User: The target is the major tropism determinant N-terminal domain-containing protein, possibly just one domain of it.

Target sequence: MAQIIQHRRDTKANWEQYDPVLAAGEVAVQTDTYQIKVGDGVKKWSELPFVSFGLLDNPEGYFETLSITGVVYDANNMPTEITFSNGSKALYTYDAATGLLTETDYTKEDGTTVFYKVQYTYDTNNLLTSVTRSYV

Starting minibinder: SKQRAITAFASHLMVAGVDPEEAEEFAKELAKASPEERRRLFRRFMRSHDLSRRARELLEFAFDPFMDALRQ

Backbone model:
Amino acid sequence: MAQIIQHRRDTKANWEQYDPVLAAGEVAVQTDTYQIKVGDGVKKWSELPFVSFGLLDNPEGYFETLSITGVVYDANNMPTEITFSNGSKALYTYDAATGLLTETDYTKEDGTTVFYKVQYTYDTNNLLTSVTRSYV
Amino acid sequence: SKQRAITAFASHLMVAGVDPEEAEEFAKELAKASPEERRRLFRRFMRSHDLSRRARELLEFAFDPFMDALRQ
Repeated sequence: MAQIIQHRRDTKANWEQYDPVLAAGEVAVQTDTYQIKVGDGVKKWSELPFVSFGLLDNPEGYFETLSITGVVYDANNMPTEITFSNGSKALYTYDAATGLLTETDYTKEDGTTVFYKVQYTYDTNNLLTSVTRSYV
Repeated sequence: SKQRAITAFASHLMVAGVDPEEAEEFAKELAKASPEERRRLFRRFMRSHDLSRRARELLEFAFDPFMDALRQ
């Protein structure tokens, strides 16, 4: 016997009206836009972001969609940290001897947990030769 | 040093997607240019390249430190 299992679902208007706390892992479907939120057991529906598969598959592209709210510079006045509107950060690492940008680290929304890295390598003439992407 | 600053700025250009040899040449061109011409050259360069919004923003953040390093 085939069964149909439907996730908790409602229109945008009804979700906004009721604005419930979603249980941890509870999937909530917004039926008029085909968008999804996943509960954390604490935040109301209106306080949760829509699920974006771009962060999981294309972190750099996801961060392109966010506004920058802060920049931090090191003692050499080079940018070392960019804060995004969601609290995530991009962290920049420079080679102490040459000044080459060697790594960009991306954090989760807590601004501290690194989950994605982009590493740069250069030839003996300091010309970029590879870009390596990895999940932590 | 001025060379370290040129190298750092060129690496930002390369990471932004600029051809590595072109990036190095432009960073050197900025260093040789008069201070009053540098912002104009940078704006022209940015208009002539199809870079992402984030790449443009990072380069703007890197530009002022580069100019400061060249004054020393």

Reply: Every structure and binding effect described here is a computed prediction, not a laboratory measurement.

User: The first round is P20L+F61H. Binder P20 rests on target L127, and binder F61 on target I68, V71 and I82. Which binds more strongly, this variant or the starting design?

Reply: The starting design is predicted to bind far more strongly, so it remains the working design. The variant has no reliable placement on the target. Histidine is probably too polar for that hydrophobic patch, though P20L could share the blame.

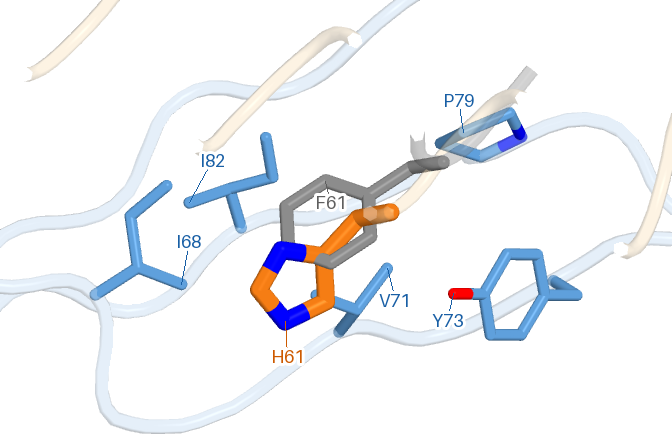
F61H near target I68, V71 and I82, with the old side chain gray, the new one orange and target residues blue. The close-ups each come from a single predicted structure, whose polar contacts are dashed; some don't hold up in repeat predictions, and the text doesn't count them.

User: Next is E24D+F61D. E24 lies against target L127, and F61 covers the same patch. True or false: the binder no longer binds as well as the working design.

Reply: True, predicted binding is much weaker, with no dependable pose. Burying aspartate's charge among hydrocarbon side chains is a likely cost, but its effect cannot be separated from that of E24D.

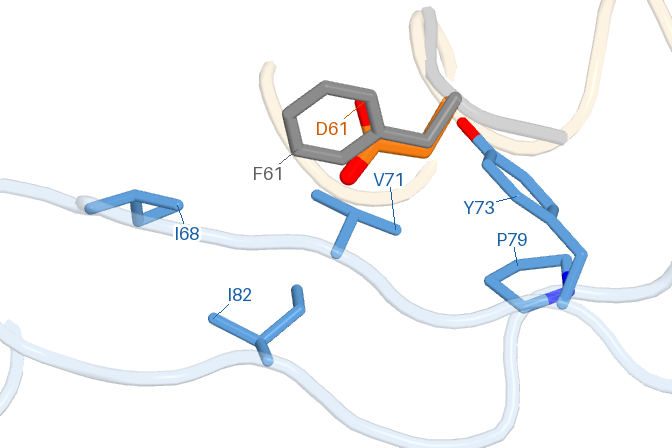
F61D laid onto the earlier pose, near target I68, V71 and I82.

User: S52, in a binder loop, hydrogen-bonds to target E64. Would S52E lose grip on the target?

Reply: Yes, its modelled grip loosens sharply, and no convincing complex forms. Serine can donate a hydrogen bond to E64, whereas glutamate would probably set one negative charge against another.

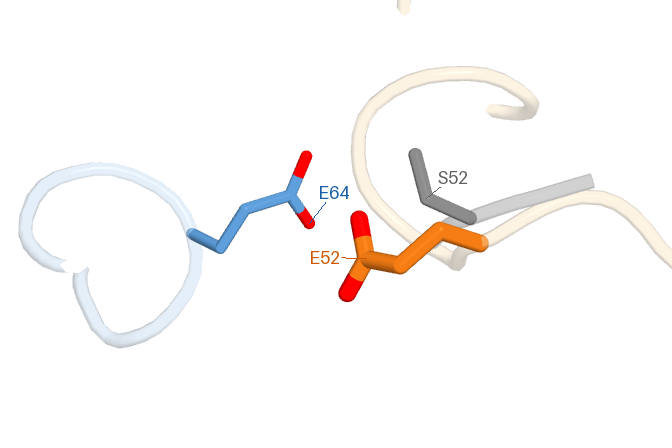
S52E laid onto the earlier pose, beside target E64.

User: M14, in helix 1, touches target Y122, L127 and L128, while E24, in helix 2, touches L127. With M14Q+E24Q, should we expect improvement?

Reply: Yes, improvement is expected, and this becomes the working design. Q14 hydrogen-bonds to the backbone of target N126 and L128, and Q24 to that of N125 and N126. They still lean on L128 and L127, respectively, although binder R53 loses its bond to target L66. Amides seem to suit this loop's available backbone groups, but neither edit can be credited alone.

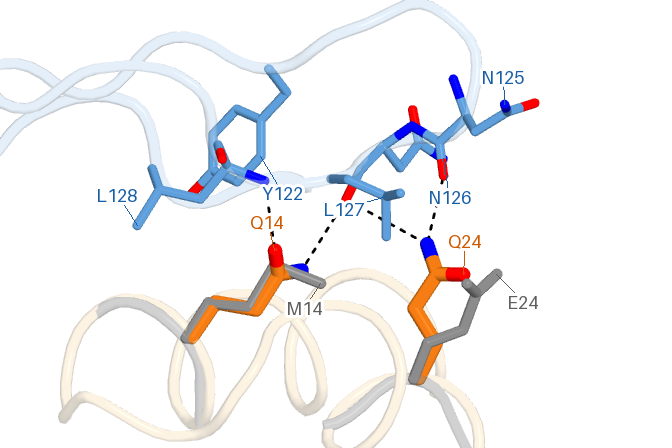
M14Q+E24Q beside target Y122 and the loop from N125 to L128.

User: E21 touches target L127, F61 covers its hydrophobic patch, and P65 sits against target Y73 and N77. Should E21L+F61L+P65V go into affinity maturation?

Reply: No, it seems to undermine predicted binding severely. L21 keeps L127 and V65 adds target M78 to proline's contacts, but L61 reaches only V71. Packing also disappears at binder S11, E57 and A62. Leucine may be too small to replace the ring, though the other edits could contribute.

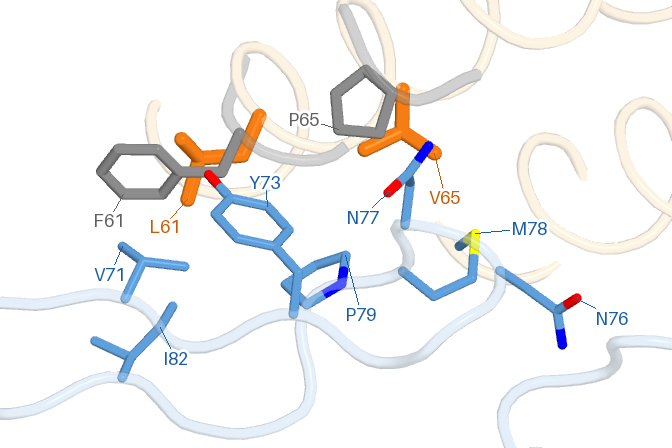
F61L+P65V with target V71, Y73, N77, M78 and I82.

User: T7, in helix 1, rests on target L100. Is T7N deleterious to binding?

Reply: No, it is predicted to be advantageous and joins the working design. N7 keeps L100 and hydrogen-bonds to target N126 and the backbone of T98. Its amide bridges two target loops, which plausibly outweighs the loss of some contacts at binder H12 and Q24.

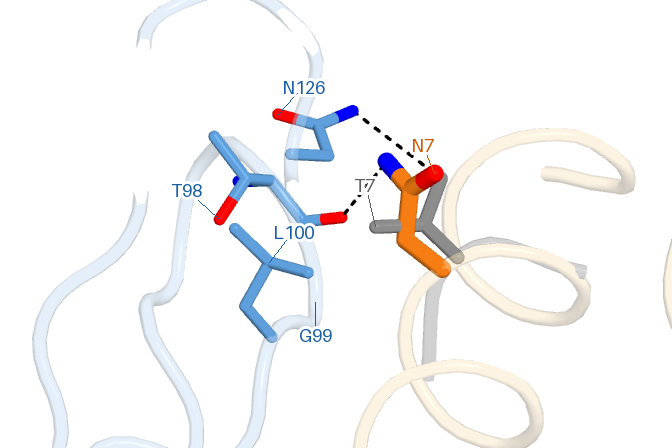
T7N among target T98, G99, L100 and N126.

User: R4 hydrogen-bonds to the backbone of target A96 and lies along A97, T98 and G99. E57 touches target I68. How does R4H+E57M rank against the working design?

Reply: They look equivalent in predicted strength, so the edits are left out. H4 lies along the same loop, bonding to the backbone of A97 instead, and M57 still touches I68. Each replacement seems to do roughly the old job, and new contacts at binder P65 and F66 bring no evident gain.

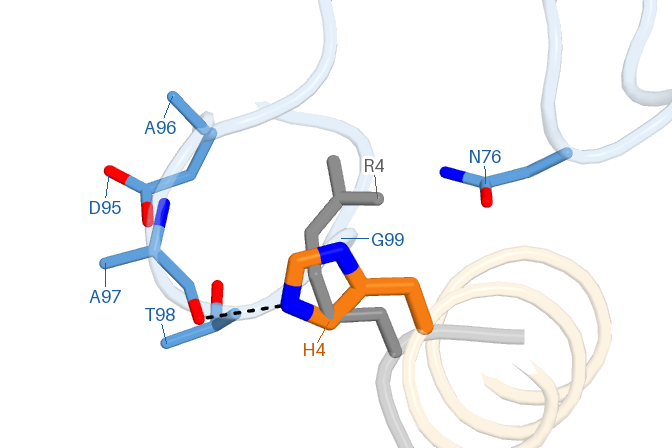
R4H beside the target loop from D95 to G99.

User: S11 nestles against target L100, L101 and Y122 and hydrogen-bonds to the backbone of L101. True or false: with S11L, the binder binds less well.

Reply: True, it is predicted to bind far less well and finds no trustworthy pose. Despite the hydrophobic neighbors, leucine probably crowds a tight spot, and it lacks the hydroxyl for that bond.

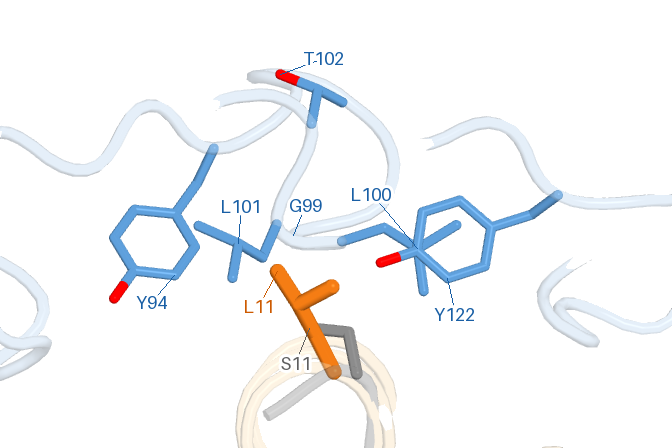
S11L laid onto the earlier pose, near target L100, L101 and Y122.

User: Q3 only grazes target T98. Would Q3N loosen the binder's grip?

Reply: No, the computed grip stays about the same, and Q3 is kept. N3 also just brushes T98, so shortening this peripheral amide probably matters little.

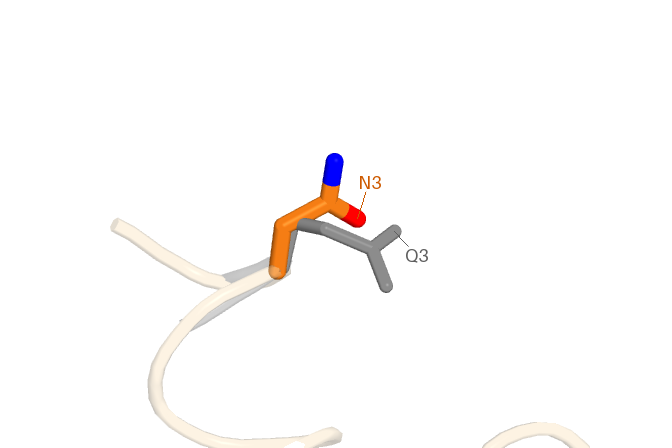
Q3N, with no target residue close enough to draw.

User: R54, in helix 4, hydrogen-bonds to the backbone of target F63 and L66 and lies against E64, I68 and F84. Should we expect R54L to improve the binder?

Reply: Yes, the prediction improves, and L54 enters the working design. It packs against target F63, E64, I68 and F84, retaining the bond from its own backbone to E64. Binder R53 gains hydrogen bonds to target E64 and L66. This largely hydrophobic site probably suits leucine better than a charged group, even one that makes hydrogen bonds.

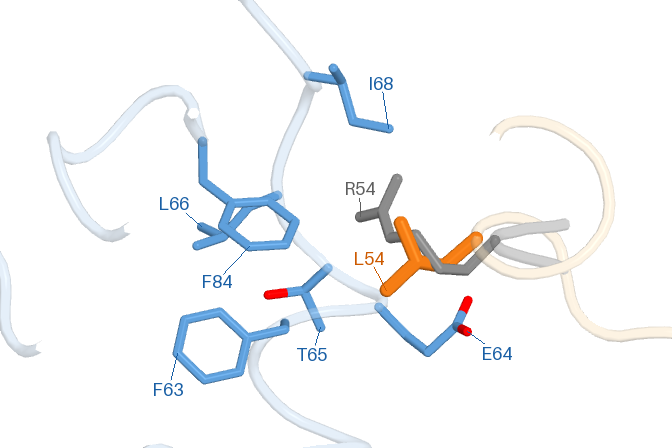
R54L among target F63, E64, L66, I68 and F84.

User: Neither Q3 nor binder D68 now has a lasting target contact. Should Q3R+D68K go into affinity maturation?

Reply: It is optional, since predicted binding seems unaffected, and the working design stays as it is. R3 just brushes target T98, and K68 target N77. Both charges probably remain mostly in water.

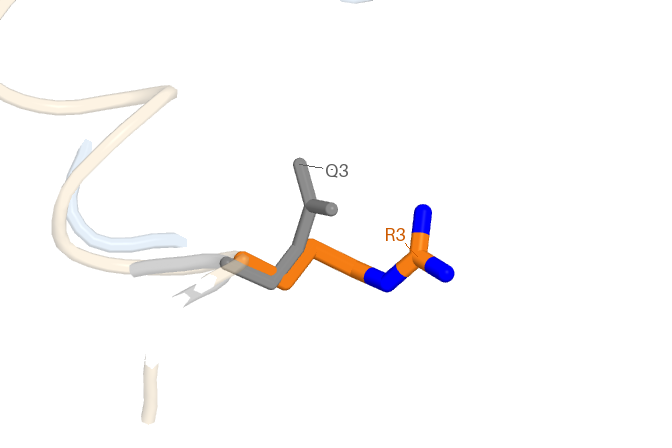
Q3R, with no target residue near enough to show.

User: Is D68K alone, at that same unengaged position in helix 4, deleterious?

Reply: No, it is predicted to be neutral and is not adopted. K68 makes no persistent contact either, which likely explains why reversing the charge does so little.

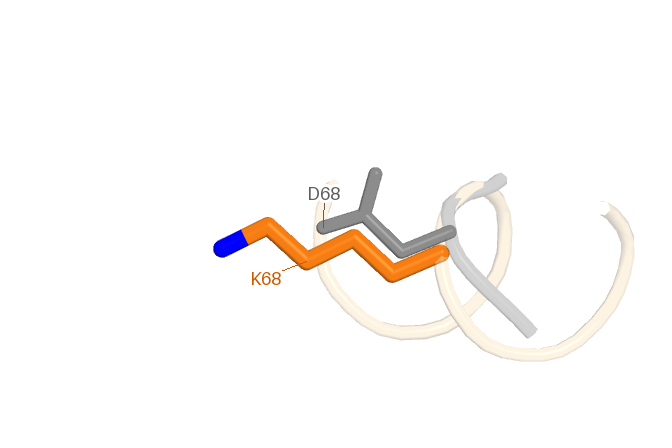
D68K, with no target residue within drawing range.

User: E21 touches target L127, S52 bonds to target E64, and A62 rests on target P79. Which binds more strongly, E21F+S52A+A62S or the working design?

Reply: The working design, by a wide predicted margin. The variant's pose shifts: F21 lies on target L128 and V131, A52 only skims I68, and S62 has no stable partner. Binder S11 leaves target L100, L101 and Y122 for Y94 and G99. Unseating S11 and losing the S52 bond may both hurt, but no single edit can be blamed.

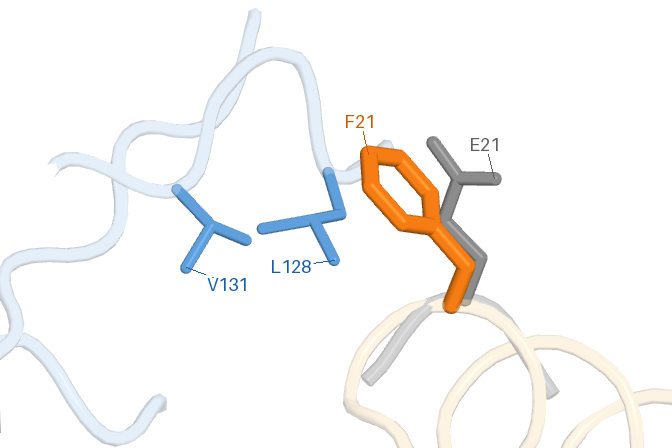
E21F near target L128 and V131, with the old binder laid onto the new pose.

User: S11 sits against target L100, L101 and Y122. F61 covers target I68, V71 and I82, with its backbone bonded to Y73. True or false: S11Q+F61K binds less well than the working design.

Reply: True, modelled binding falls steeply, leaving no credible pose. Glutamine may be too bulky, as leucine seems to be there, and lysine brings charge to a hydrophobic patch. Either could be enough.

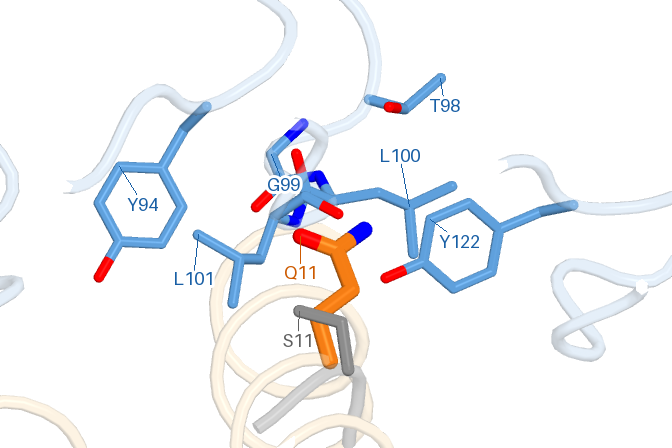
S11Q laid onto the earlier pose, near target L100, L101 and Y122.

User: F9, in helix 1, makes only glancing contact with target M78. Would F9D lose grip?

Reply: Yes, its predicted grip loosens greatly. D9 still grazes M78, and binder P65 loses contact with target Y73, which hardly explains so large a drop. Perhaps F9 supports the binder's own core, where a charge would be disruptive.

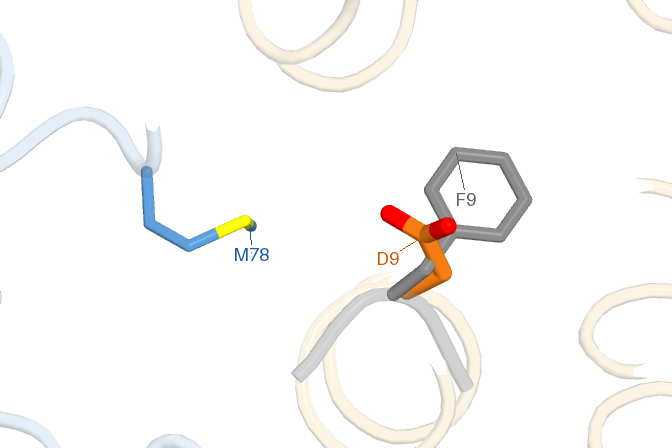
F9D beside target M78.

User: R4 currently bonds to the backbone of target D95 and A96 and touches T98 and G99. Should we expect R4V to improve things?

Reply: No, expect no meaningful change, so R4 stays. V4 keeps only the T98 contact, suggesting that arginine's hydrogen bonds add little, perhaps because water can replace them.

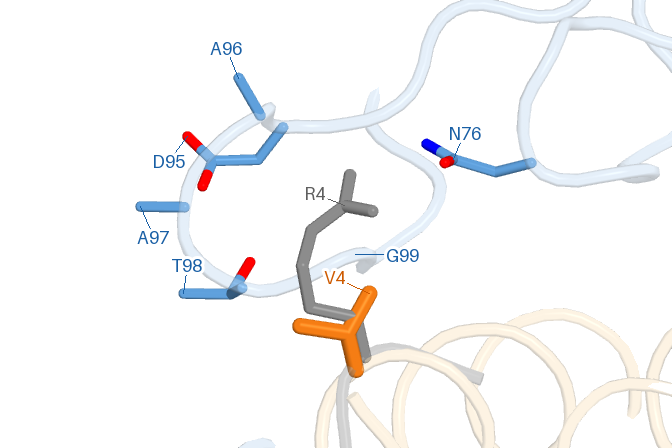
R4V beside target D95 through G99.

User: Should R4K, replacing that same loop-bound arginine, go into affinity maturation?

Reply: It is optional, as computed binding seems unaffected, and it is not carried forward. K4 bonds to the backbone of target A96 and lies along A97, T98 and G99. With histidine and valine also tolerated, this position looks permissive.

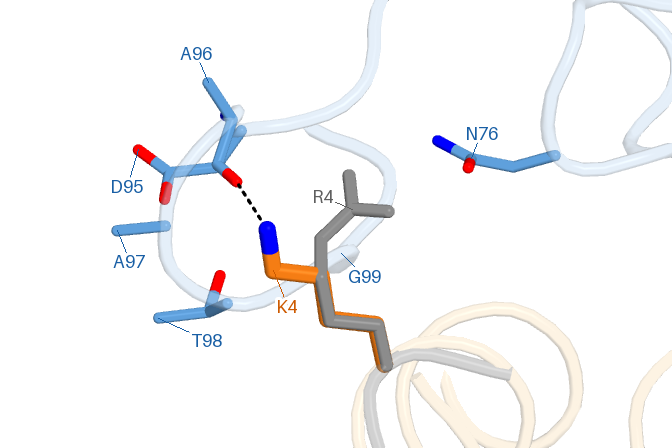
R4K beside target D95 through G99.

User: E21, in helix 2, leans on target L127. Is E21P deleterious?

Reply: No, it is neutral in the predictions, and E21 remains. P21 scarcely reaches L127, so that contact appears dispensable. Proline is often tolerated near the start of a helix, which may apply here.

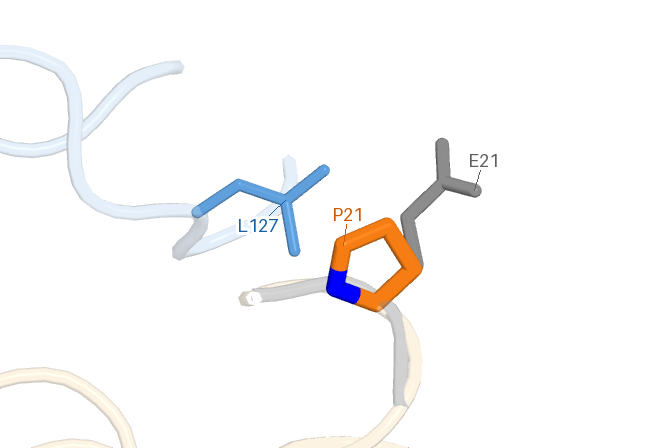
E21P beside target L127.

User: Q3 has no lasting contact, A8 touches target M78 and Y94, and P65 touches target Y73 and N77. How does Q3R+A8G+P65G rank against the working design?

Reply: The variant is predicted to be stronger and becomes the working design. G8 makes a backbone-to-backbone hydrogen bond with target G99, while R3 only brushes T98, and G65 skims Y73, N77 and M78. Binder H12 gains contact with target Y92, and binder D68 with N77, though R53 loses its own backbone's bond to E64. Removing the methyl at position 8 may let helix 1 settle closer, but these edits are not separated here.

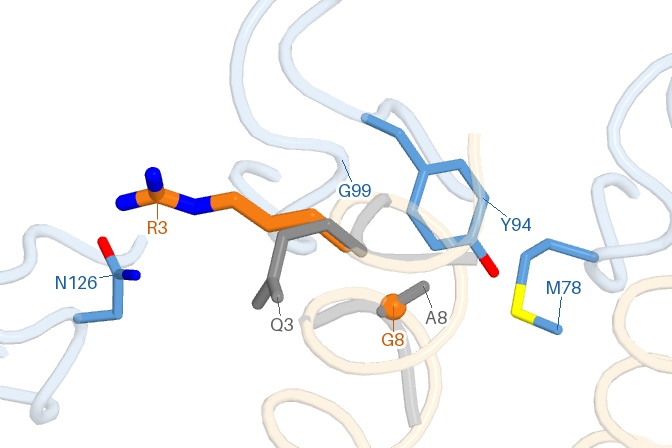
A8G+Q3R with target M78, Y94, G99 and N126.

User: Which design is best overall?

Reply: That one, carrying Q3R+T7N+A8G+M14Q+E24Q+R54L+P65G. It is predicted to bind far better than the start, with a confidently modelled interface.

Final sequence: SKRRAINGFASHLQVAGVDPEEAQEFAKELAKASPEERRRLFRRFMRSHDLSRLARELLEFAFDGFMDALRQ

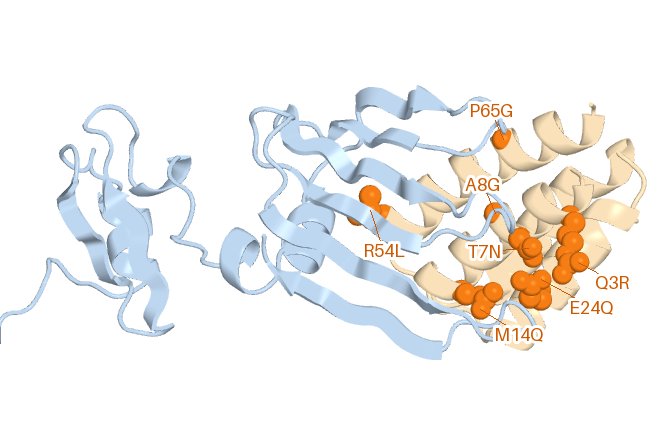
The final complex, with the target pale blue, the binder pale orange and side chains that differ from the start as orange spheres.

User: What does this target want from a binder?

Reply: The predictions favor hydrophobic packing from helix 4: leucine at 54 against target F63, I68 and F84, and phenylalanine at 61 against I68, V71 and I82. Every variant replacing F61 fares much worse, although each carries other edits too. Binder L58 and A62 extend this surface over target P79, and just before the helix, serine at 52 suits target E64.

On the other side, they favor a small serine at 11, bonded to the backbone of target L101, and amides at 7, 14 and 24 that reach the loops around T98 and N126. Binder H12 and V15 also pack here, against target Y94 and Y120 respectively, but are never varied. Glycines at 8 and 65 are favored only as part of a combination. Positions 3, 4 and 68 tolerate the changes tried, and 21 accepts proline.

The predictions argue against bulk at 11, an acid at 52, and smaller, polar or charged replacements at 61. They also favor keeping F9 over aspartate, even though it hardly meets the target.